# A TIGR02450 family Trp-rich protein and a nanobody built around one arginine

An arginine sits at the centre of this site, on a β-strand of the target. It offers three things at once: a positive charge that an acid can pair with, a long greasy stem that can take packing, and a strand backbone open to hydrogen bonds. The target is a TIGR02450 family Trp-rich protein from Alteromonadales, and the binder is a nanobody of 126 residues. Structures and changes in binding alike were computed, not measured.

Target sequence: MTQKNVVNPKHLLHSKWTAQQVVKKQKHFIVVELIVDDDNVVQACDIEAVINQQRQRIDWRLLKDKTVWLPGWK

Starting nanobody: QVQLVESGGGLVQAGDSLRLSCAASGRASLLMVMAWFRQAPGKEREFVAAIDWLDGKPYYADSVRGRFTISKDNAKNTVNLRMNSLKSEDTAIYYCAASYWFTKNLYSLPEQYSYWGQGTQVTVSS

Here is the predicted structure of the unmutated complex.
């Protein structure tokens, strides 16, 4: 059984996240934008690395994967 | 994990058209970008086309713009490459690539992509 983070898309914007595996010194991230469909259902989000402000777009459901993400800045 | 399987390669004549397909399986519904790269003998792997999985925006290498069309089928987690007006220099192994994350200015770089298929051969004879 894979353990998952509880992620509520209504509280996703500006949420803080820690990568379990640090790549290019990017450990801490913040959600800076939500991408919604025509029905205002969240499809994706942009996460921004705190260290260099690099942004990447992911499906928000990837934040549920506890092997990759921890909620908060740890 | 995502597995990518290419199909549709073959031997064709210059000027012909060909359609490649790449089916993604596993945890494929969360992919953000899929792309095609190619590698001819003795050359480096080069970018061909990519498609943003969310909005459907395509990106093309200059060498194929106007001749190749990338498209997606969300229901089947499949990307297609329609190749028109094929030239001998299009001869290569074509690789499908994909990633769960997408940084738009990196669409042409192999480092953008986490998953790769085994490739399908396209041969264009004169």
């Amino acid at each position: 059984m894979t353990q998952k983070n509880v992620v509520n898309p209504k509280h996703l914007l500006h949420s803080k996240w820690t990568a379990q595996q640090v790549v290019k010194k990017q450990k801490h991230f913040i959600v800076v934008e939500l991408i919604v469909d025509d029905d205002n259902v969240v499809q994706a989000c942009d996460i921004e690395a705190v260290i260099n402000q690099q942004r990447q777009r992911i499906d928000w459901r990837l934040l549920k994967d506890k092997t990759v993400w921890l909620p908060g800045w740890k | 994990q995502v597995q990518l399987v290419e199909s549709g390669g073959g031997l064709v004549q210059a000027g012909d058209s060909l359609r490649l397909s790449c089916a993604a399986s596993g945890r494929a519904s969360l992919l953000m970008v899929m792309a095609w790269f190619r590698q001819a003998p003795g050359k480096e792997r080069e970018f061909v086309a990519a498609i943003d999985w969310l909005d459907g925006k395509p990106y093309y290498a200059d060498s194929v713009r106007g001749r190749f069309t990338i498209s997606k089928d969300n229901a089947k987690n499949t990307v297609n490459l329609r190749m028109n007006s094929l030239k001998s220099e299009d001869t290569a192994i074509y690789y499908c690539a994909a990633s769960y994350w997408f940084t738009k200015n990196l669409y042409s770089l192999p480092e953008q992509y986490s998953y790769w298929g085994q490739g399908t051969q396209v041969t264009v004879s004169s």

Numbering runs sequentially along each chain. The arginine is the target's R57, flanked on its strand by Q56, I58 and D59, with R61 and L62 on a helix nearby. In the starting design, the backbone of the binder's F102 (CDR3) hydrogen-bonded with R57. M32 (CDR1) packed on R57, I58 and D59, and L30 (CDR1) on D59, R61 and L62. Y100 and W101 (CDR3) lay on L62 and Q56, L54 (CDR2) lay on I35 and Q43, and R27 (CDR1) formed a salt bridge with D65. The binder's K104 sat close to R57, like charge facing like. Each mutant below was built on the running best, which at first was this design.

## The centre of the site: R57 and L62

The first mutant combined M32→D, Y100→F and F102→Y, altering the packing on R57, I58 and D59, the ring on L62, and the residue whose backbone bonded with R57. Binding with these edits was predicted to worsen by a wide margin, so the starting design remained the running best. The model gave no reliable placement for the mutant, so no new contacts can be described. A plausible contributor is M32→D, which put an acid where a greasy side chain had packed beside the target's own acid, D59.

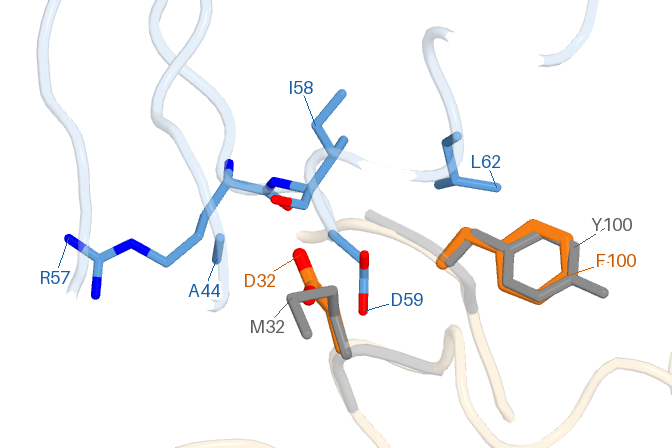
Close-up of M32→D and Y100→F, laid onto the earlier design's pose, with the old side chains gray, the new ones orange and the target's A44, R57, I58, D59 and L62 blue. In every panel, a dashed line is a polar contact in that particular model; the text follows the consensus of the predictions, so the two can differ.

The next mutant paired W101→H with T103→N. W101 had packed on Q56, while T103 had made only slight contact with R55 and Q56. The predicted outcome of the pair for engagement of the target was an improvement, and both edits entered the running best. H101 still packed on Q56 and now hydrogen-bonded to it as well; N103 kept a light touch on R55. The added polar contact between histidine and glutamine may have helped, though the two edits were not separated.

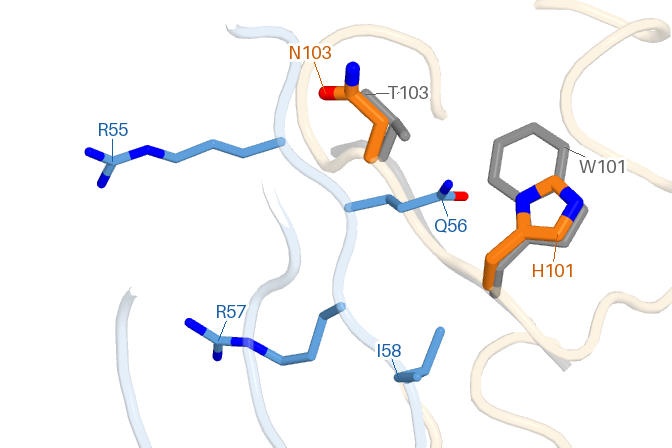
Close-up of W101→H and T103→N beside the target's R55, Q56, R57 and I58.

Another mutant carried R27→K, Y100→F and F102→Y. R27 had held its salt bridge with D65, Y100 had packed on L62, and F102 had supplied the backbone bond with R57. What these edits did to binding, by prediction, was weaken it, and the running best was unchanged. Yet K27 kept the salt bridge, F100 the packing and Y102 the backbone bond. The contacts therefore do not explain the loss.

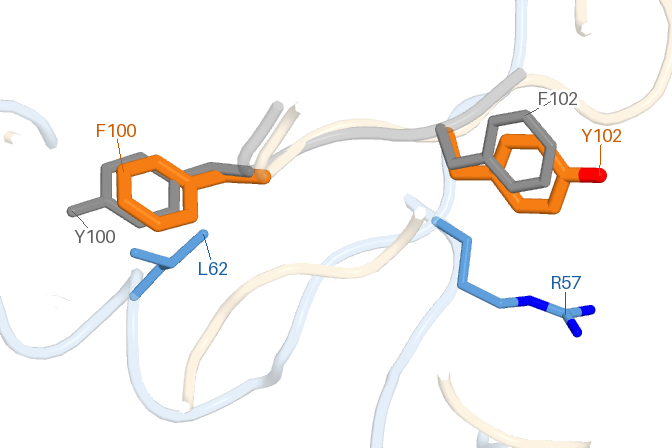
Close-up of Y100→F and F102→Y beside the target's R57 and L62.

## The strand face at Q56 and I58

The next mutant combined L30→Y, H101→Y and Q112→E. L30 had packed on D59, R61 and L62, H101 had packed on and hydrogen-bonded to Q56, and Q112 (CDR3) had no steady contact. Binding with these edits was predicted to improve greatly, and all three were carried forward. Y30 covered the same three residues, Y101 packed on both Q56 and I58, and E112 formed a salt bridge with K24, while L54 lost its contact with Q43. The wider packing of Y101 and the new charge pair are both likely contributors, but this mutant could not apportion the gain.

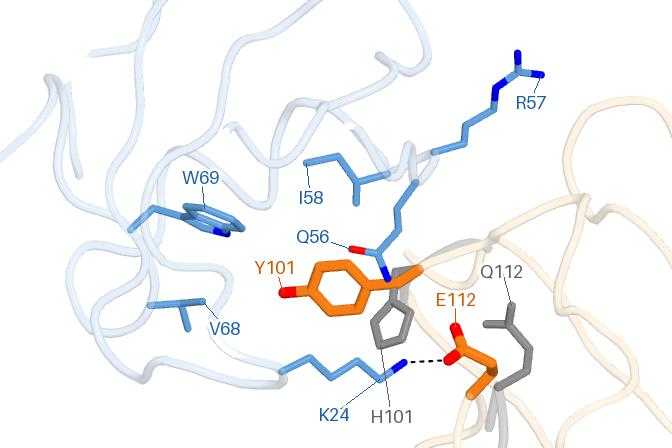
Close-up of H101→Y and Q112→E beside the target's K24, Q56, R57, I58, V68 and W69.

Y30→L and Y101→L were then tried together, replacing the ring over D59, R61 and L62 and the ring over Q56 and I58. The predicted outcome of the two leucines for engagement of the target was a large loss, and the running best stood. L30 no longer packed on R61, but L101 still packed on Q56 and I58. Losing aromatic surface is the likely reason, though the contacts alone do not show which leucine cost more.

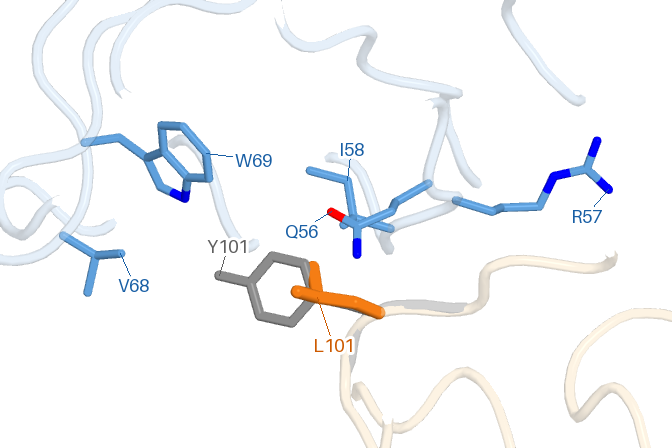
Close-up of Y101→L beside the target's Q56, R57, I58, V68 and W69.

## CDR2 beside R57, and the K24 edge

The next mutant changed W53→L and D55→E, two CDR2 positions without steady target contact. What this pair did to binding, by prediction, was strengthen it, and both edits joined the running best. L53 still made no steady contact, whereas E55 formed a salt bridge with R57. Glutamate is one carbon longer than aspartate, which may have let the acid reach the arginine; any share due to W53→L is unknown.

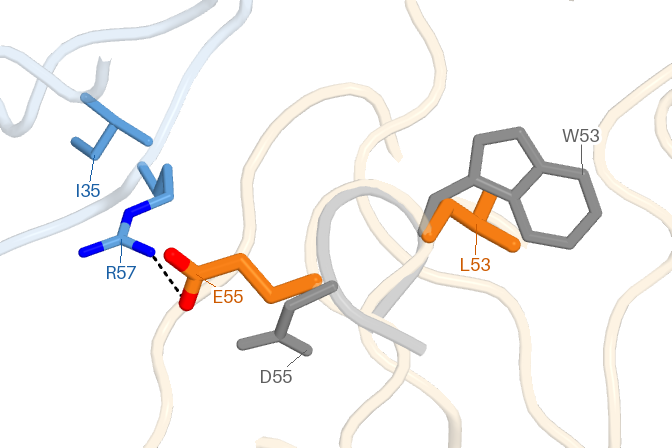
Close-up of W53→L and D55→E beside the target's I35 and R57.

D52→E came with Y100→H. D52 (CDR2) had only brushed R57, and Y100 had packed on L62. Binding with these edits was predicted to hold, and the running best was kept. E52 gained a salt bridge with R57, while H100 made only light contact with R57, I58 and L62. L54 regained Q43, and Y30 lost L62. The new charge pair may have offset the thinner packing.

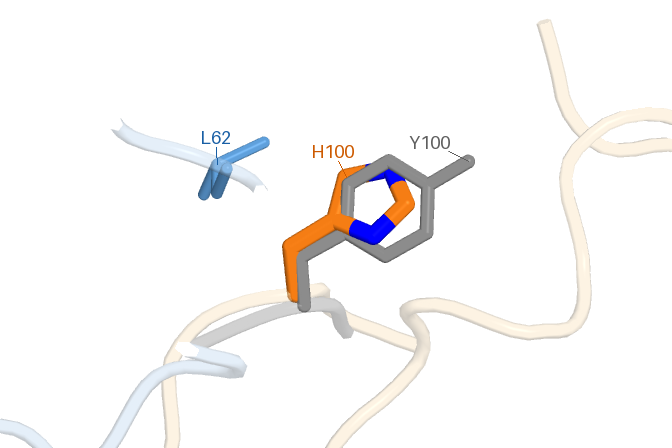
Close-up of Y100→H beside the target's L62.

The next mutant joined E55→Y, F102→L and E112→Q. It altered the acids paired with R57 and K24, and the phenylalanine whose backbone bonded with R57. The predicted outcome of the three for engagement of the target was a loss, and the running best stayed in place. Both salt bridges were gone. Y55 packed on I35, Q112 only grazed K24 and Q56, L54 regained Q43, and L102 kept the backbone bond. Two lost charge pairs are a reasonable explanation, but the smaller side chain at 102 may also have counted.

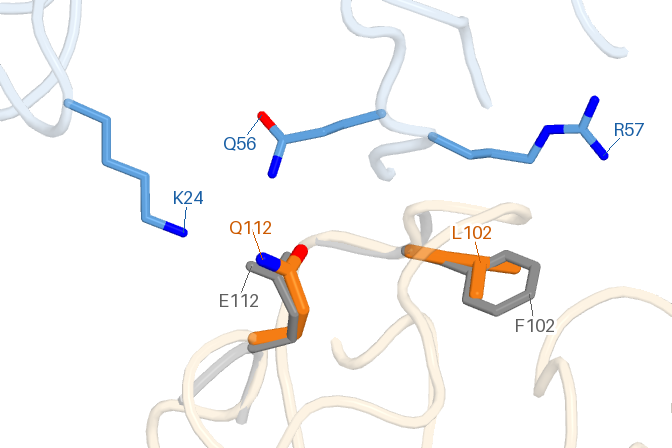
Close-up of F102→L and E112→Q beside the target's K24, Q56 and R57.

## CDR1 at D59 and CDR3 at Q56

M32→L was combined with Y101→I. M32 had packed on R57, I58 and D59, and Y101 on Q56 and I58. What the pair did to binding, by prediction, was weaken it severely, so neither edit was kept. L32 lost D59 and I101 lost I58, although L54 regained Q43. The reduced packing, including the loss of an aromatic ring, fits the result without dividing the blame.

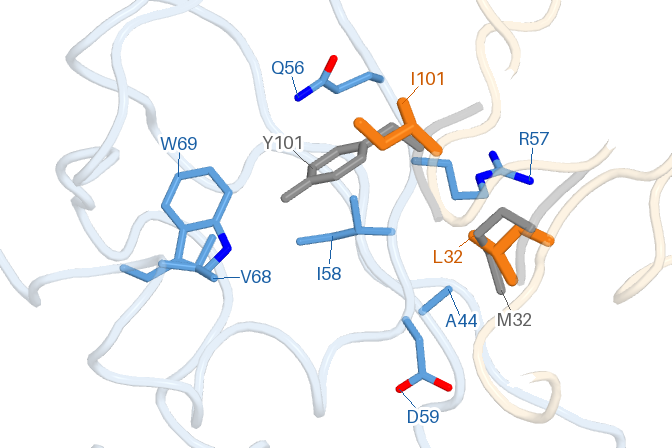
Close-up of M32→L and Y101→I beside the target's A44, Q56, R57, I58, D59, V68 and W69.

The next mutant held Y30→W, Y101→N and F102→I, changing the ring on D59, R61 and L62, the ring on Q56 and I58, and the residue at the R57 backbone bond. Binding with these edits was predicted to worsen greatly, and the running best was retained. W30 kept all of its partners, and I102 kept the backbone bond while also packing on R57. N101 hydrogen-bonded to Q56 but lost I58. A small polar side chain probably could not replace the tyrosine's packing there.

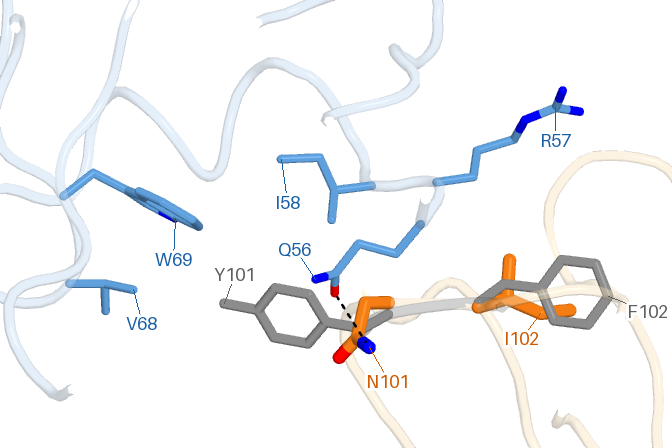
Close-up of Y101→N and F102→I beside the target's Q56, R57, I58, V68 and W69.

Y30→E was tried with L54→I, the first replacing the ring on D59, R61 and L62, the second the leucine on I35. The predicted outcome of the pair for engagement of the target was a large loss, and the running best did not change. E30 packed only on D59, like charge against like, and I54 made just slight contact with I35 and A44. D52 gained a salt bridge with R57. Repulsion between E30 and D59 is a likely part of the cost.

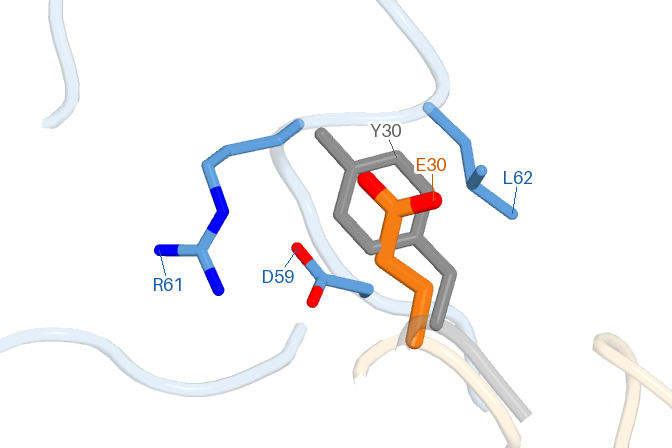
Close-up of Y30→E beside the target's D59, R61 and L62.

Y30→L, G56→D and E112→Q formed the next mutant. Y30 had packed on D59, R61 and L62, G56 (CDR2) had no steady contact, and E112 had paired with K24. What these edits did to binding, by prediction, was leave it as it was, and the running best was kept. L30 held all three partners, D56 stayed free of steady contact, and Q112 only brushed K24. Leucine's greasy side chain seems to have sufficed at position 30.

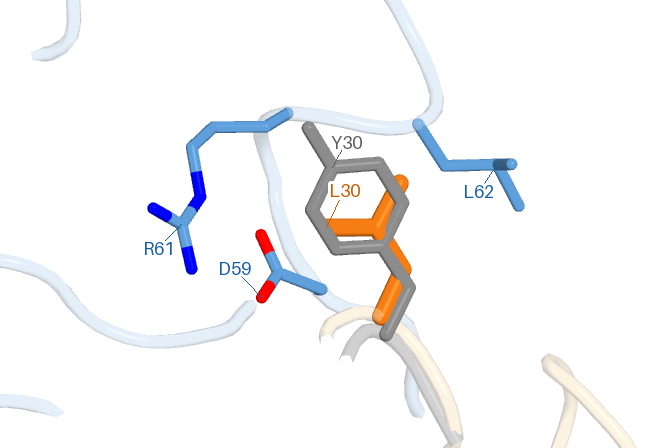
Close-up of Y30→L beside the target's D59, R61 and L62.

## The D65 edge and the strand from Q54 to Q56

The next mutant combined R27→G and N103→Q. In the running best, R27 only lightly touched D65, and N103 lightly touched Q54, R55 and Q56. Binding with these edits was predicted to worsen, and the running best remained. G27 had no steady contact, while Q103 kept the same light touches as N103. Removing a positive charge near D65 may have contributed, but such small contact changes explain the loss only weakly.

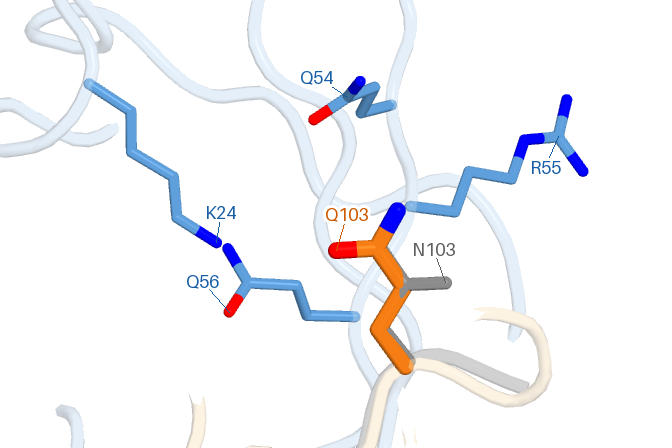
Close-up of N103→Q beside the target's K24, Q54, R55 and Q56.

L54→A, Y101→G and F102→N were made together, cutting back the leucine on I35, the ring on Q56 and I58, and the phenylalanine at the R57 backbone bond. The predicted outcome of the trio for engagement of the target was a large loss, and the running best was untouched. The model could not place this mutant reliably, so its contacts are unknown. The removal of so much greasy surface at once is the likely reason.

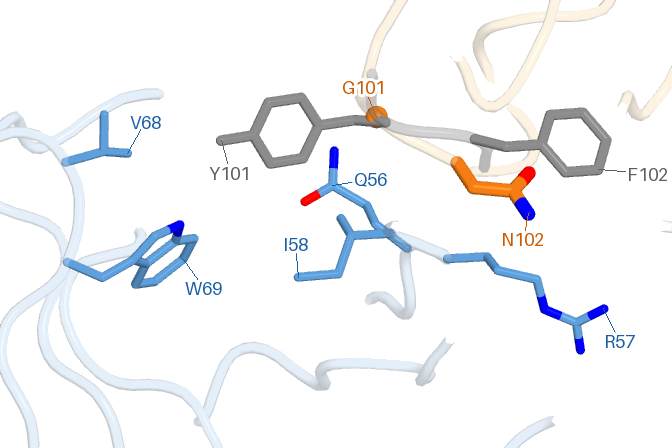
Close-up of Y101→G and F102→N, laid onto the earlier design's pose, beside the target's Q56, R57, I58, V68 and W69.

## L62, R57 and the helix contact

E55→Y came with Y100→F, altering the salt bridge with R57 and the ring on L62. What the pair did to binding, by prediction, was leave it unchanged, and the running best was kept. Y55 only grazed I35 and R57, but D52 took up a salt bridge with R57, and F100 still packed on L62. The arginine thus kept an acidic partner, which may be why the loss of E55 was tolerated.

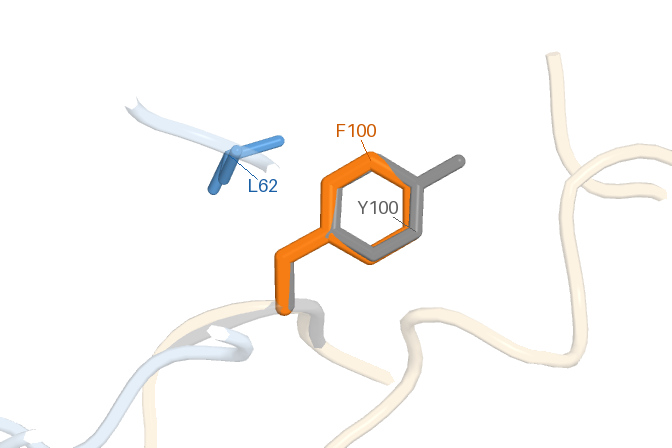
Close-up of Y100→F beside the target's L62.

Y30→L and E112→Q were then paired without any third edit, again touching the packing on D59, R61 and L62 and the salt bridge with K24. Binding with these edits was predicted to hold, and the running best stood. L30 kept all three partners, and Q112 had no steady contact. The K24 salt bridge, probably exposed to water at the edge, appeared to add little.

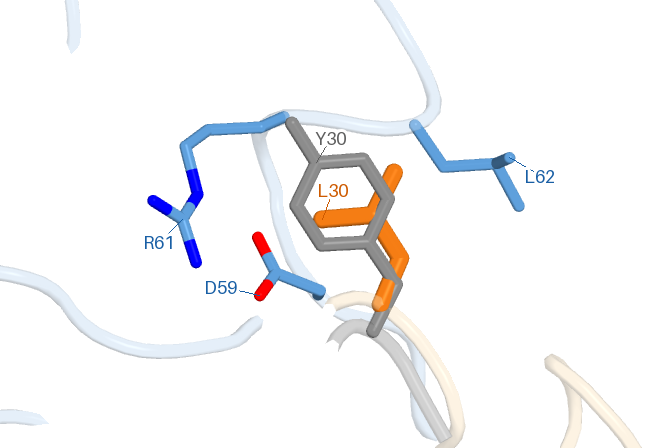
Close-up of Y30→L, in the mutant that also carried E112→Q, beside the target's D59, R61 and L62.

## CDR3 along the strand

D52→E, Y100→T and F102→M made up the next mutant. D52 had brushed R57, Y100 had packed on L62, and F102 had given the backbone bond with R57. The predicted outcome of the three for engagement of the target was a large loss, and the running best was retained. E52 still only brushed R57, T100 lightly touched R57, I58 and L62, M102 kept the backbone bond, and L54 regained Q43. The loss of two aromatic rings is the likely reason.

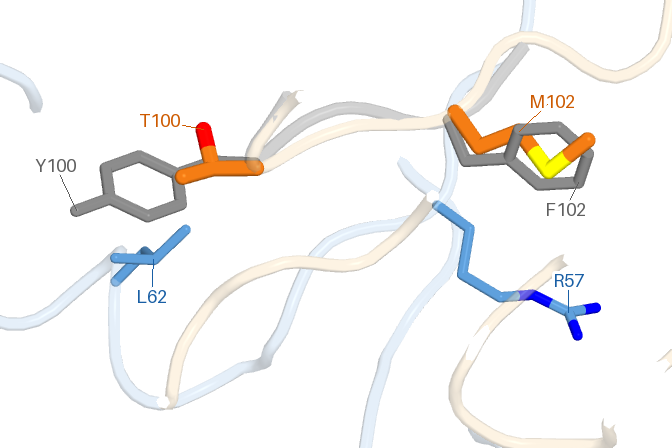
Close-up of Y100→T and F102→M beside the target's R57 and L62.

Y101→H was joined by N103→D, changing the ring on Q56 and I58 and the asparagine lightly touching Q54, R55 and Q56. What these edits did to binding, by prediction, was weaken it greatly, leaving the running best in place. H101 still packed on Q56 and I58, and D103 hydrogen-bonded to Q54. Histidine's smaller, more polar ring may have been a poorer fit than tyrosine's, though the contacts do not account for so large a drop.

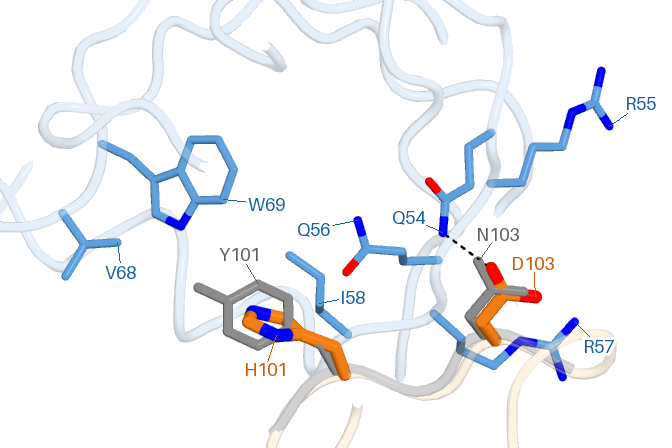
Close-up of Y101→H and N103→D beside the target's Q54, R55, Q56, R57, I58, V68 and W69.

The next mutant carried Y30→L, Y101→F and L106→G. Y30 and Y101 had their usual partners, and L106 (CDR3) had lightly touched Q54. Binding with these edits was predicted to hold, and the running best was not replaced. L30 kept its packing, G106 lost steady contact, and F101 packed on I47, Q56, I58, L62 and W69. Phenylalanine keeps the aromatic ring without the hydroxyl, so the ring probably mattered more.

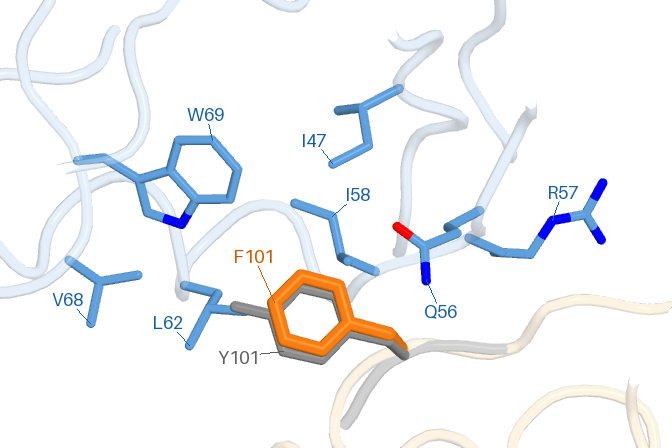
Close-up of Y101→F beside the target's I47, Q56, R57, I58, L62, V68 and W69.

## The final design

The overall best was the design reached with W53→L and D55→E, on top of the earlier edits L30→Y, W101→Y (by way of histidine), T103→N and Q112→E. Its binding was predicted to be far better than that of the start.

Final nanobody: QVQLVESGGGLVQAGDSLRLSCAASGRASYLMVMAWFRQAPGKEREFVAAIDLLEGKPYYADSVRGRFTISKDNAKNTVNLRMNSLKSEDTAIYYCAASYYFNKNLYSLPEEYSYWGQGTQVTVSS

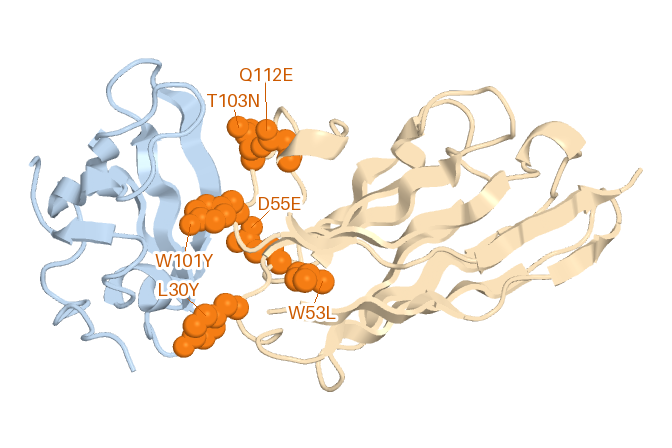
The whole final complex, with the target pale blue, the binder pale orange and the side chains that differ from the start shown as orange spheres.

## What this target wants from a binder

The predictions favored an aromatic side chain at position 101, over Q56 and I58. Tyrosine served best and phenylalanine held level, while leucine, isoleucine, asparagine and glycine all appeared in mutants with large losses. The leucine case is the clearest: its partner edit, Y30→L, was harmless in three other mutants.

Position 102 favored phenylalanine. Its backbone bond with R57 survived in every replacement that could be placed, yet every mutant altered there lost ground, always alongside other edits. Position 100 favored a ring over L62: phenylalanine and histidine each appeared in a mutant that held level, while threonine appeared in one that fell far.

In CDR1, methionine at 32 was favored, with doubt, since both replacements came in company. Position 30 accepted tyrosine or leucine, and an acid facing D59 is best avoided. Arginine at 27 was the safer choice near D65. In CDR2, leucine at 54 should probably stay on I35, and an acid within reach of R57 looked useful, from position 55 or 52.

Glutamate at 112 could pair with K24, but glutamine did as well in two mutants that held level. That also suggests that H101→Y supplied most of the large gain it shared with L30→Y and Q112→E. The broader lesson is to secure aromatic and greasy packing along the strand first, and to treat charge pairs at the edge as optional.